How does an antibody hold a surface that is crowded with lysines, yet broken up by acids and by small greasy, aromatic patches? Too little negative charge wastes the lysines, a misplaced charge repels, and a polar group set against a ring pays for the water it gives up. That is the problem posed by our target, a glutathione transferase from Tetrahymena thermophila, a member of a widespread family of detoxifying enzymes. All structures and binding outcomes here are computed, not measured, so take them as forecasts rather than laboratory findings.

The target chain reads: MDSSNTTNQIGKKQTQESKELIIGYLENASRGQTVRYILDLVGFPYTEHKYTSTSTEWEKKKFELGLDFPNLPYLIYGDFSISESQNIVNYLIELTNQQYLYGEGKEKYRVDNIRFVCDDLFSQVYQASKQTEEGNNMLNSQVIPKIQQLQKALGNKPQFFEKLTIADIYAYAALKNFRIGCSKAYTEFASTFDPFLKRLEEILSKKNQFKNK
The starting antibody, heavy then light variable domain, reads: VH: DVQLQESGPSLVKPSQTLSLTCSVTGDSSYLPGFSWIRKFPGNRLEYMGYVETSRSAKYNPSLKSRISITRDTSKNQYYLDLNSVTTEDTATYYCANQQLDYWGQGTLVTVSA VL: DIVLTQSPATLSVTPGNSVSLSCRASQSILLNLHWYQQKSHESPRLLIKYALARLSGIPSRFRGRGRGTRFRLSINSVETEDFGMYFCQQSQNQLFTFGGGTKLEIK

Modelled complex:
Amino acid sequence: MDSSNTTNQIGKKQTQESKELIIGYLENASRGQTVRYILDLVGFPYTEHKYTSTSTEWEKKKFELGLDFPNLPYLIYGDFSISESQNIVNYLIELTNQQYLYGEGKEKYRVDNIRFVCDDLFSQVYQASKQTEEGNNMLNSQVIPKIQQLQKALGNKPQFFEKLTIADIYAYAALKNFRIGCSKAYTEFASTFDPFLKRLEEILSKKNQFKNK
Amino acid sequence: DVQLQESGPSLVKPSQTLSLTCSVTGDSSYLPGFSWIRKFPGNRLEYMGYVETSRSAKYNPSLKSRISITRDTSKNQYYLDLNSVTTEDTATYYCANQQLDYWGQGTLVTVSA
Amino acid sequence: DIVLTQSPATLSVTPGNSVSLSCRASQSILLNLHWYQQKSHESPRLLIKYALARLSGIPSRFRGRGRGTRFRLSINSVETEDFGMYFCQQSQNQLFTFGGGTKLEIK
Repeated sequence: MDSSNTTNQIGKKQTQESKELIIGYLENASRGQTVRYILDLVGFPYTEHKYTSTSTEWEKKKFELGLDFPNLPYLIYGDFSISESQNIVNYLIELTNQQYLYGEGKEKYRVDNIRFVCDDLFSQVYQASKQTEEGNNMLNSQVIPKIQQLQKALGNKPQFFEKLTIADIYAYAALKNFRIGCSKAYTEFASTFDPFLKRLEEILSKKNQFKNK
Repeated sequence: DVQLQESGPSLVKPSQTLSLTCSVTGDSSYLPGFSWIRKFPGNRLEYMGYVETSRSAKYNPSLKSRISITRDTSKNQYYLDLNSVTTEDTATYYCANQQLDYWGQGTLVTVSA
Repeated sequence: DIVLTQSPATLSVTPGNSVSLSCRASQSILLNLHWYQQKSHESPRLLIKYALARLSGIPSRFRGRGRGTRFRLSINSVETEDFGMYFCQQSQNQLFTFGGGTKLEIK
């Protein structure tokens, strides 16, 4: 039954049978991209509200969305609204019953180790991408060592663990931003990470064959 | 592309064990596990259970005492064993990945004396 | 123990007309419901994931709706290739269940 066939009576509570999942995020921000990648992997439909750093739209909407802790990214689903990218990722995994993405047993903590290293890298890569002395210091002292550690952890494997996990999604987001923001430094790692990134792109595009509507 | 193919006997006698193989080709390493489903005469589908890449398995309670789902990682094969079959186990048997995105073509198994 | 009840059991339609198929769950499954088409002598084909998300290659005339316990699959302007069995399936827990199916047949 579509919305045109729904009989809406005056004065009665009306709910859309097909509620829209809305993701608000700052364009090009890694944390917002990890939320999108989870949705794409699962194949769950969503609508994007993109914000840019050059627009005042976020500051105008920030306190009008019903968020207890207004920030980007956010998730709105009917009357439910939350922020904080890791909180949103966890909600989506539970909503869609995809808990295998956490890993199992003790491996769950090894998955989280990569998840949190990559989450740190989101900010560090952004700082390293700037044309400053401090950006160059961040690249050489923090980013490159962590990328080398990720390279070692991945090795020749198609993914970090026996199953696809959120470690792969977080690394995908972090390494894509590293490739874009620190492109010269990335070339030294391309032989390891290009196959990984390509494979993840194929997996995500295969699962997200519906267009954002 | 992941492809699945069932193989095994088309005829099994009552009280015997039905044993089927699912052969998986293509890049399946991102898939968390594989399932067996059967379709009875009259078009009813029954989810039988699954086995994960980690070899953890879970079974439909109606079959739990009779069913085993296992894997051979080196051959990329998944196996169904159903013990003590009766004519009511006559069905088309499908293997699929755990999320049911990819299905084999199915194999008809008849249980008859 | 999640039971999915599909109705009607059989739905006769003239090509070009629209239909709606129902699936009711015995308890809330949120959006963890999926729709399959199965034609004679073929494997089930996944059409809709998570109640709403049409897979690549599935015609836009197929639309899913609902959440919780009530779900529908709509087919606008049925084509002759659409005739066959339709099943809903829940993934709220790891042991999936299927509905009893709706047969879509030519009137």

Residues are numbered sequentially along each chain. On the target, keep in mind the lysines at 19, 163, 206 and 207, the acids Glu104 and Glu162, and the greasy or aromatic Phe44, Tyr77, Leu95 and Tyr100. The heavy chain faces mostly the 159 to 207 stretch, and the light chain mostly the region from 17 to 97. The starting antibody is our first working design.

The first mutant has two changes: heavy Tyr102 to Lys and light Leu31 to Asp. Tyr102 only grazes target Lys206, while Leu31 rests against target Phe44 and Tyr77. In silico, this pair should lower affinity for the target by a wide margin, so the working design stands. The model finds no dependable placement for the mutant, so there are no new contacts to read. One likely cost is a charged Asp facing two aromatic rings.

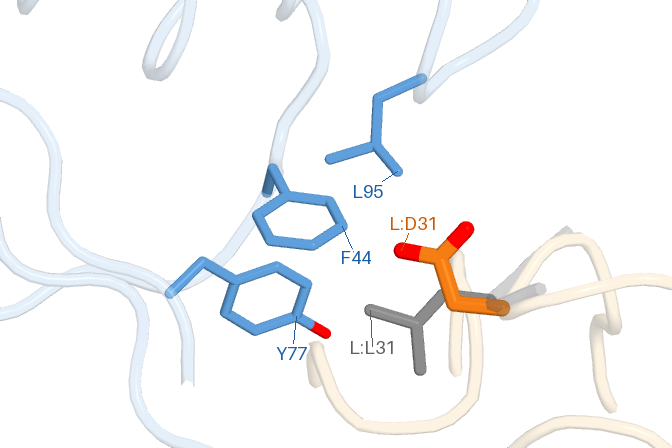
Light Leu31 to Asp, with the old side chain gray, the new one orange and target Phe44, Tyr77 and Leu95 blue. Here and below, any dashes link polar atoms that lie close in one sampled model; the text goes by what most predictions agree on, which may be fewer bonds.

Next come heavy Glu52 to Arg, Thr53 to Tyr and Gln99 to Leu, with light Asn32 to His. Glu52 pairs with target Lys163 but sits near the like-charged Glu104; Thr53 lies against Glu162; Gln99 has only slight contact; and the Asn32 side chain hydrogen-bonds to the backbone of Leu95. Carrying these four changes, the binder is predicted to attach to the target less firmly, and we keep the working design. The pose shifts. His32 keeps the bond to Leu95, and Tyr53 now lies on Lys163, but Arg52 has only glancing contact with Asn97 and Glu104. The lost salt bridge to Lys163 probably hurts.

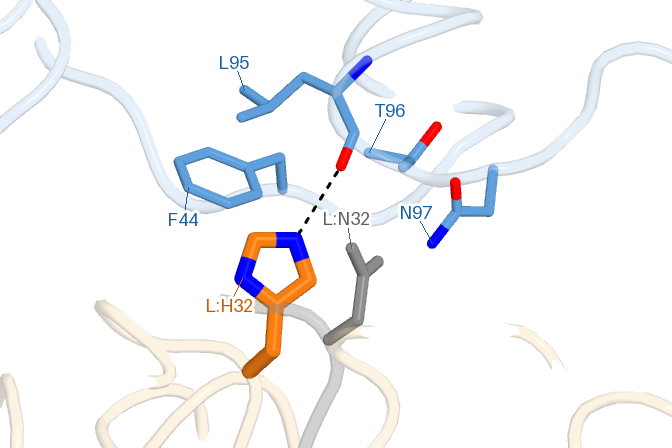
Light Asn32 to His, near target Phe44, Leu95, Thr96 and Asn97.

Now two light-chain changes, Lys49 to Asn and Ala53 to Tyr. The Lys49 side chain hydrogen-bonds to the backbone of target Val42, though it sits near the like-charged Lys207. Ala53 nestles against Pro45 and Phe210. What this pair produces, where the target is concerned, is much weaker predicted binding, and the working design is unchanged. Again the model settles on no reliable pose. Tyrosine may simply be too large where a small alanine fits.

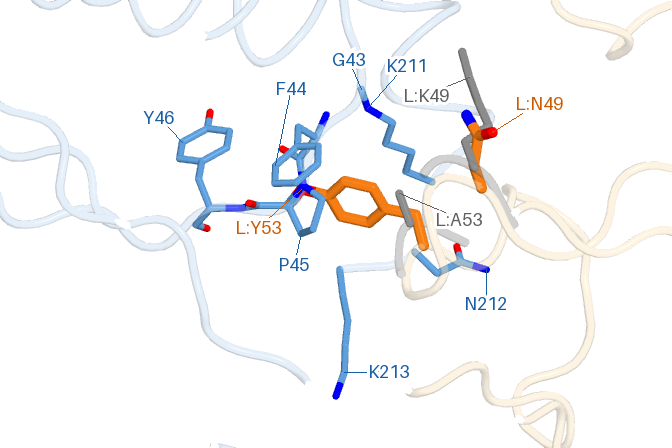
Light Ala53 to Tyr and Lys49 to Asn, beside target residues 43 to 46 and 211 to 213.

The next mutant carries heavy Ser29 to Asp, Ser54 to Thr and Tyr102 to Asn, plus light Ala53 to Ser. Ser29 hydrogen-bonds to target Arg199 and, through its backbone, to Gln159. Ser54 hydrogen-bonds to Glu104, and the other two are the Tyr102 and Ala53 we have met. Status of the four changes: predicted affinity greatly diminished versus the working design, which stays. No trustworthy pose emerges. An acid near Arg199 looks attractive on paper, so charge alone does not explain this result.

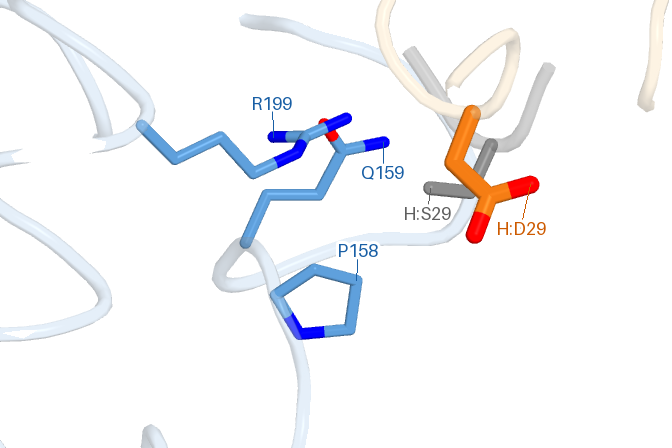
Heavy Ser29 to Asp, facing target Pro158, Gln159 and Arg199.

Here is a mutant with heavy Tyr30 to Met, Pro32 to Glu and Tyr102 to Gln, and light Leu31 to Val. Tyr30 covers target Leu164 and Ile203, and Pro32 lies against Tyr100. Relative to the working design, predicted binding deteriorates badly, and nothing is carried forward. The complex has no confident model. Glu32 would set a charge against the ring of Tyr100, a plausible penalty, though four changes at once leave the blame shared.

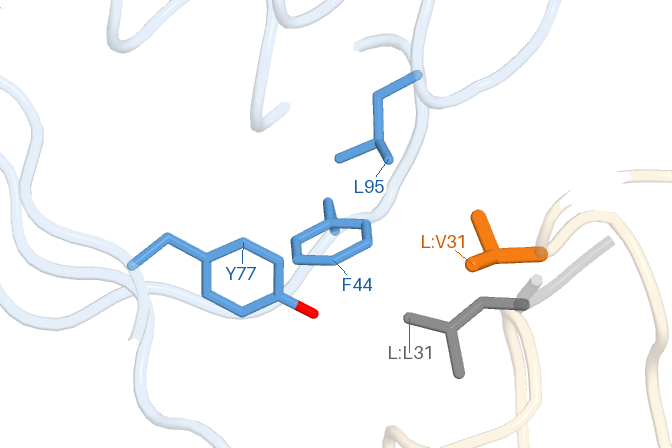
Light Leu31 to Val, near target Phe44, Tyr77 and Leu95.

Two changes next: heavy Asp27 to Asn and light Gln94 to Glu. Asp27 forms a salt bridge with target Arg199, while Gln94 brushes Asn97. Should both be made, recognition of the target is predicted to deteriorate severely, and the working design holds. The model cannot place this mutant with confidence. Asn is close to Asp in size but has no charge, so it cannot keep that salt bridge; this is the likelier culprit, though Glu94 is not cleared.

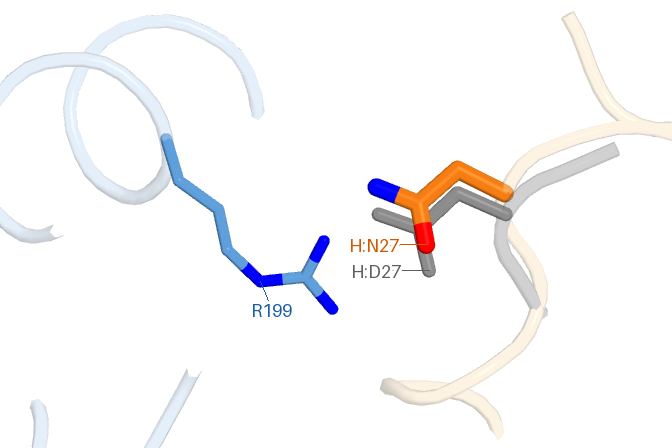
Heavy Asp27 to Asn, opposite target Arg199.

The next mutant combines heavy Tyr30 to Leu, Glu52 to Ser and Asp101 to Glu with light Leu52 to Arg. Asp101 makes a salt bridge with target Lys207, and light Leu52 sits against Ser18 and Pro45. In silico, the set should lower affinity for the target drastically, and we keep what we had. No firm pose is found. Neutral Ser52 cannot pair with Lys163 as Glu52 does, which probably contributes.

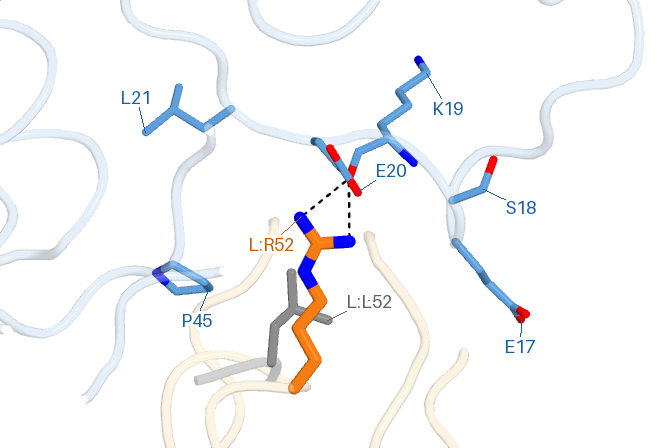
Light Leu52 to Arg, near target residues 17 to 21 and Pro45.

Then heavy Ser29 to Arg with light Tyr50 to Phe. Tyr50 packs against target Val42, Phe44 and Thr96, and hydrogen-bonds to Gln98 and to the backbone of Thr96. Carrying both changes, the binder is predicted to attach with about equal firmness, so the working design is not replaced. Arg29 gives up the bond to Arg199 but keeps its backbone bond to Gln159 and touches Pro158. Phe50 loses the hydroxyl and its hydrogen bonds, yet its ring still packs. Those gains and losses may roughly cancel.

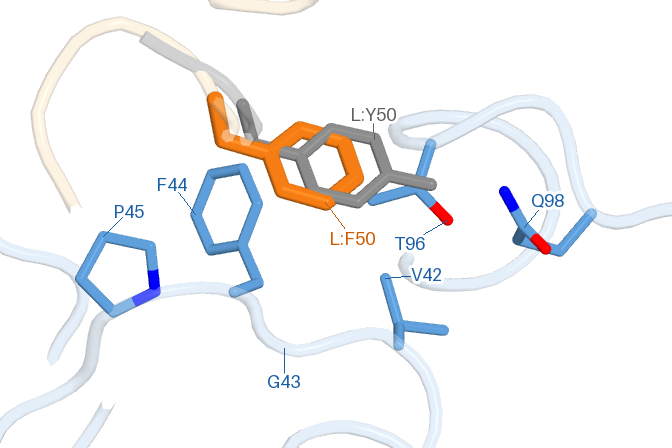
Light Tyr50 to Phe, over target residues 42 to 45, Thr96 and Gln98.

Now heavy Asp101 to Glu, with light Leu30 to Asp, Arg54 to Ser and Gln94 to Lys. Leu30 has only slight contact with target Leu95, and Arg54 with Phe210. What the four produce, where the target is concerned, is tighter predicted binding, and this mutant becomes the working design. The pose shifts. Glu101 keeps the salt bridge to Lys207 and also packs on Phe210. Asp30 hydrogen-bonds to Tyr77, Lys94 to Gln99, and light Arg67 gains bonds to Tyr77 and the Lys19 backbone. Some contacts go, including Ser54 to Glu104 and Asn32 to Leu95. The new polar contacts probably outweigh them, but no single change can claim the credit.

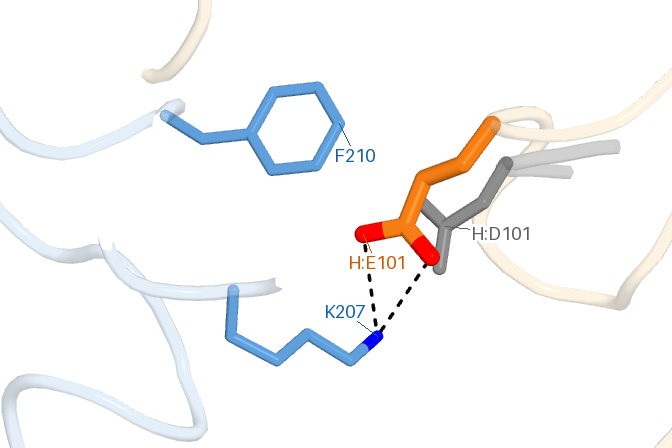
Heavy Asp101 to Glu, near target Lys207 and Phe210.

On that new background come heavy Pro32 to Ile and light Asp30 to Phe. Pro32 still covers target Tyr100, and Asp30 holds its bond to Tyr77. Status of the pair: predicted affinity far below that of the working design, which stays. Ile32 still packs on Tyr100, and Phe30 packs on Tyr77 and Leu95. Yet light Arg67 loses its bonds to Tyr77 and the Lys19 backbone. Greasy contact seems a poor substitute for those polar links.

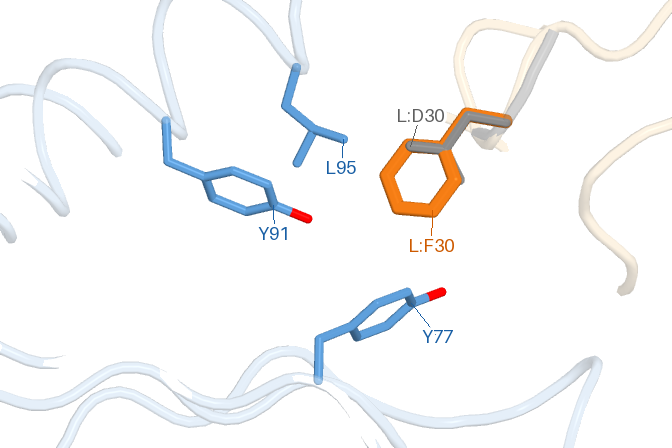
Light Asp30 to Phe, near target Tyr77, Tyr91 and Leu95.

Heavy Ser29 to Thr and light Asp30 to Ser follow. Ser29 still bonds to target Arg199 and Gln159, and Asp30 to Tyr77. Relative to the working design, predicted binding deteriorates, and neither change is kept. Thr29 preserves both of its predecessor's bonds, whereas Ser30 has no steady partner on the target. Suspicion therefore falls on the lost Asp30 contact, though the two changes are not separated.

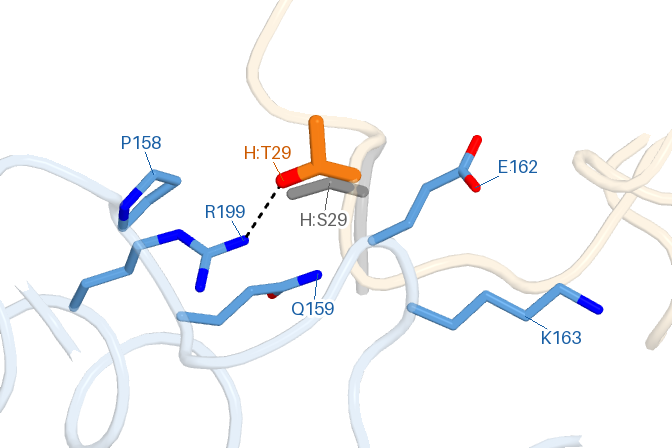
Heavy Ser29 to Thr, near target Pro158, Gln159, Glu162, Lys163 and Arg199.

The next mutant has heavy Thr53 to Ser, and light Asp30 to Leu, Leu31 to Lys and Ser56 to Gly. Thr53 now lies on target Lys163, Leu31 on Phe44, and Ser56 bonds backbone to backbone with Gln209. Should these be made, recognition of the target is predicted to deteriorate greatly, and the working design remains. The pose moves. Ser53 and Gly56 keep their contacts, and Lys31 even bonds to the Lys19 backbone. Leu30, however, cannot replace Asp30's hydrogen bond to Tyr77, and Arg67 again loses its bonds there and at Lys19.

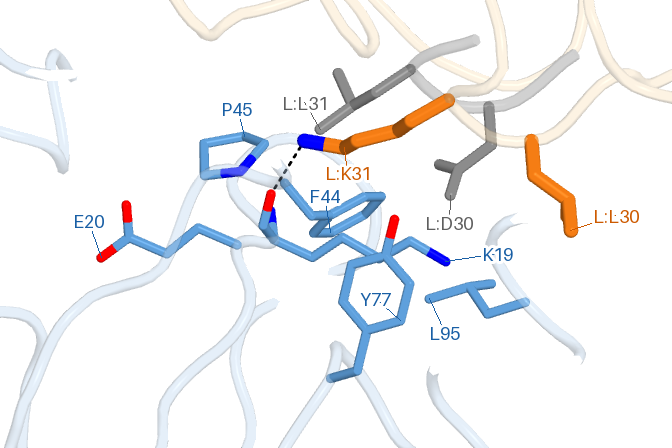
Light Leu31 to Lys and Asp30 to Leu, near target Lys19, Glu20, Phe44, Pro45, Tyr77 and Leu95.

Two familiar changes return on the newer background: heavy Thr53 to Tyr and light Asn32 to His. Thr53 packs on target Lys163, and Asn32 currently has no steady contact. In silico, the pair should raise affinity for the target, and it is carried forward. Tyr53 stays on Lys163, now with a larger aromatic surface, and His32 hydrogen-bonds to the Leu95 backbone. Heavy Tyr30 also reaches Lys207. Both changes plausibly help, but they are never tested apart.

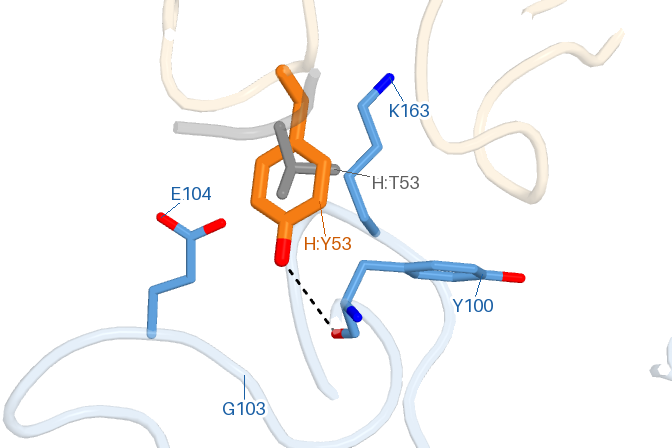
Heavy Thr53 to Tyr, near target Tyr100, Gly103, Glu104 and Lys163.

Then heavy Tyr30 to Trp, Pro32 to Leu and Tyr53 to Arg, with light Ser54 to His. Tyr30 covers target Leu164, Ile203 and Lys207, Tyr53 covers Lys163, and Ser54 skims residues 209 to 211. Carrying these, the binder is predicted to attach less firmly, so the working design stands. Trp30 and Leu32 still pack, but Arg53 merely grazes Glu162 and Lys163. Like charge beside Lys163 is a probable cost.

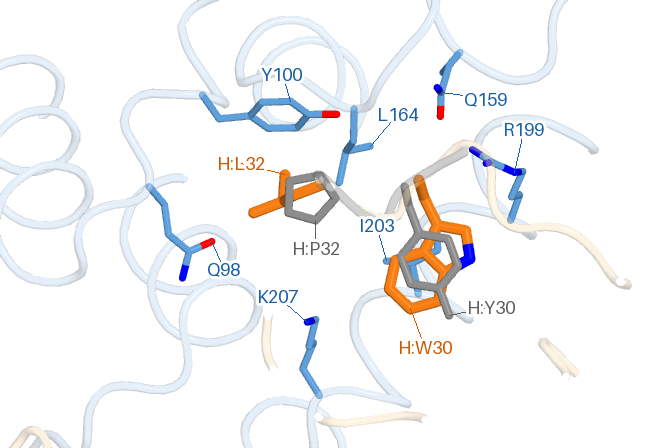
Heavy Tyr30 to Trp and Pro32 to Leu, near target Gln98, Tyr100, Gln159, Leu164, Arg199, Ile203 and Lys207.

So the overall best is the mutant pairing heavy Tyr53 with light His32, on top of heavy Glu101 and light Asp30, Ser54 and Lys94. It is predicted to bind far better than the starting antibody.

The final design, heavy then light, reads: VH: DVQLQESGPSLVKPSQTLSLTCSVTGDSSYLPGFSWIRKFPGNRLEYMGYVEYSRSAKYNPSLKSRISITRDTSKNQYYLDLNSVTTEDTATYYCANQQLEYWGQGTLVTVSA VL: DIVLTQSPATLSVTPGNSVSLSCRASQSIDLHLHWYQQKSHESPRLLIKYALASLSGIPSRFRGRGRGTRFRLSINSVETEDFGMYFCQQSQNKLFTFGGGTKLEIK

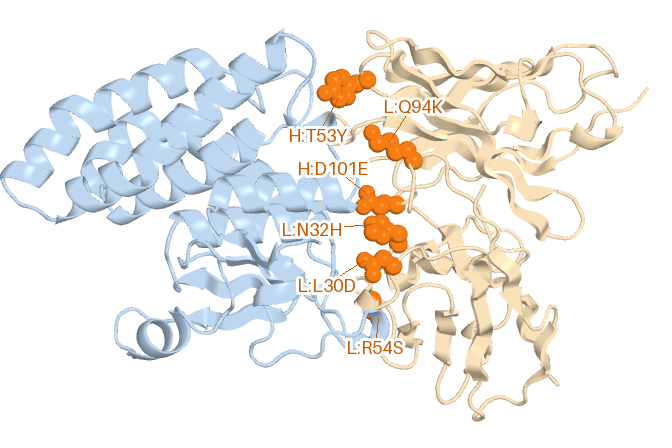
The whole final complex, target pale blue and binder pale orange, with side chains that differ from the start as orange spheres.

What does this target want from a binder? On the heavy chain, the predictions favor acids facing the basic residues: Asp27 for target Arg199 and Glu101 for Lys207. Glu52 also looks worth keeping, since both mutants that replace it fare worse. They favor an aromatic Tyr53 over Lys163, Tyr30 over Leu164 and Ile203, and Pro32 against Tyr100; packing alone does not rescue the replacements at 30 and 32.

On the light chain, they favor Asp30 bonded to Tyr77, greasy Leu31 on Phe44, His32 reaching the Leu95 backbone, and small Ala53 by Phe210. Tyr50 tolerates Phe, at least alongside heavy Arg29. Avoid charge against the aromatic patches, added positive charge beside Lys163, and greasy residues in place of Asp30. Hold all of this loosely: every mutant here carries more than one change, so these are patterns, not isolated effects.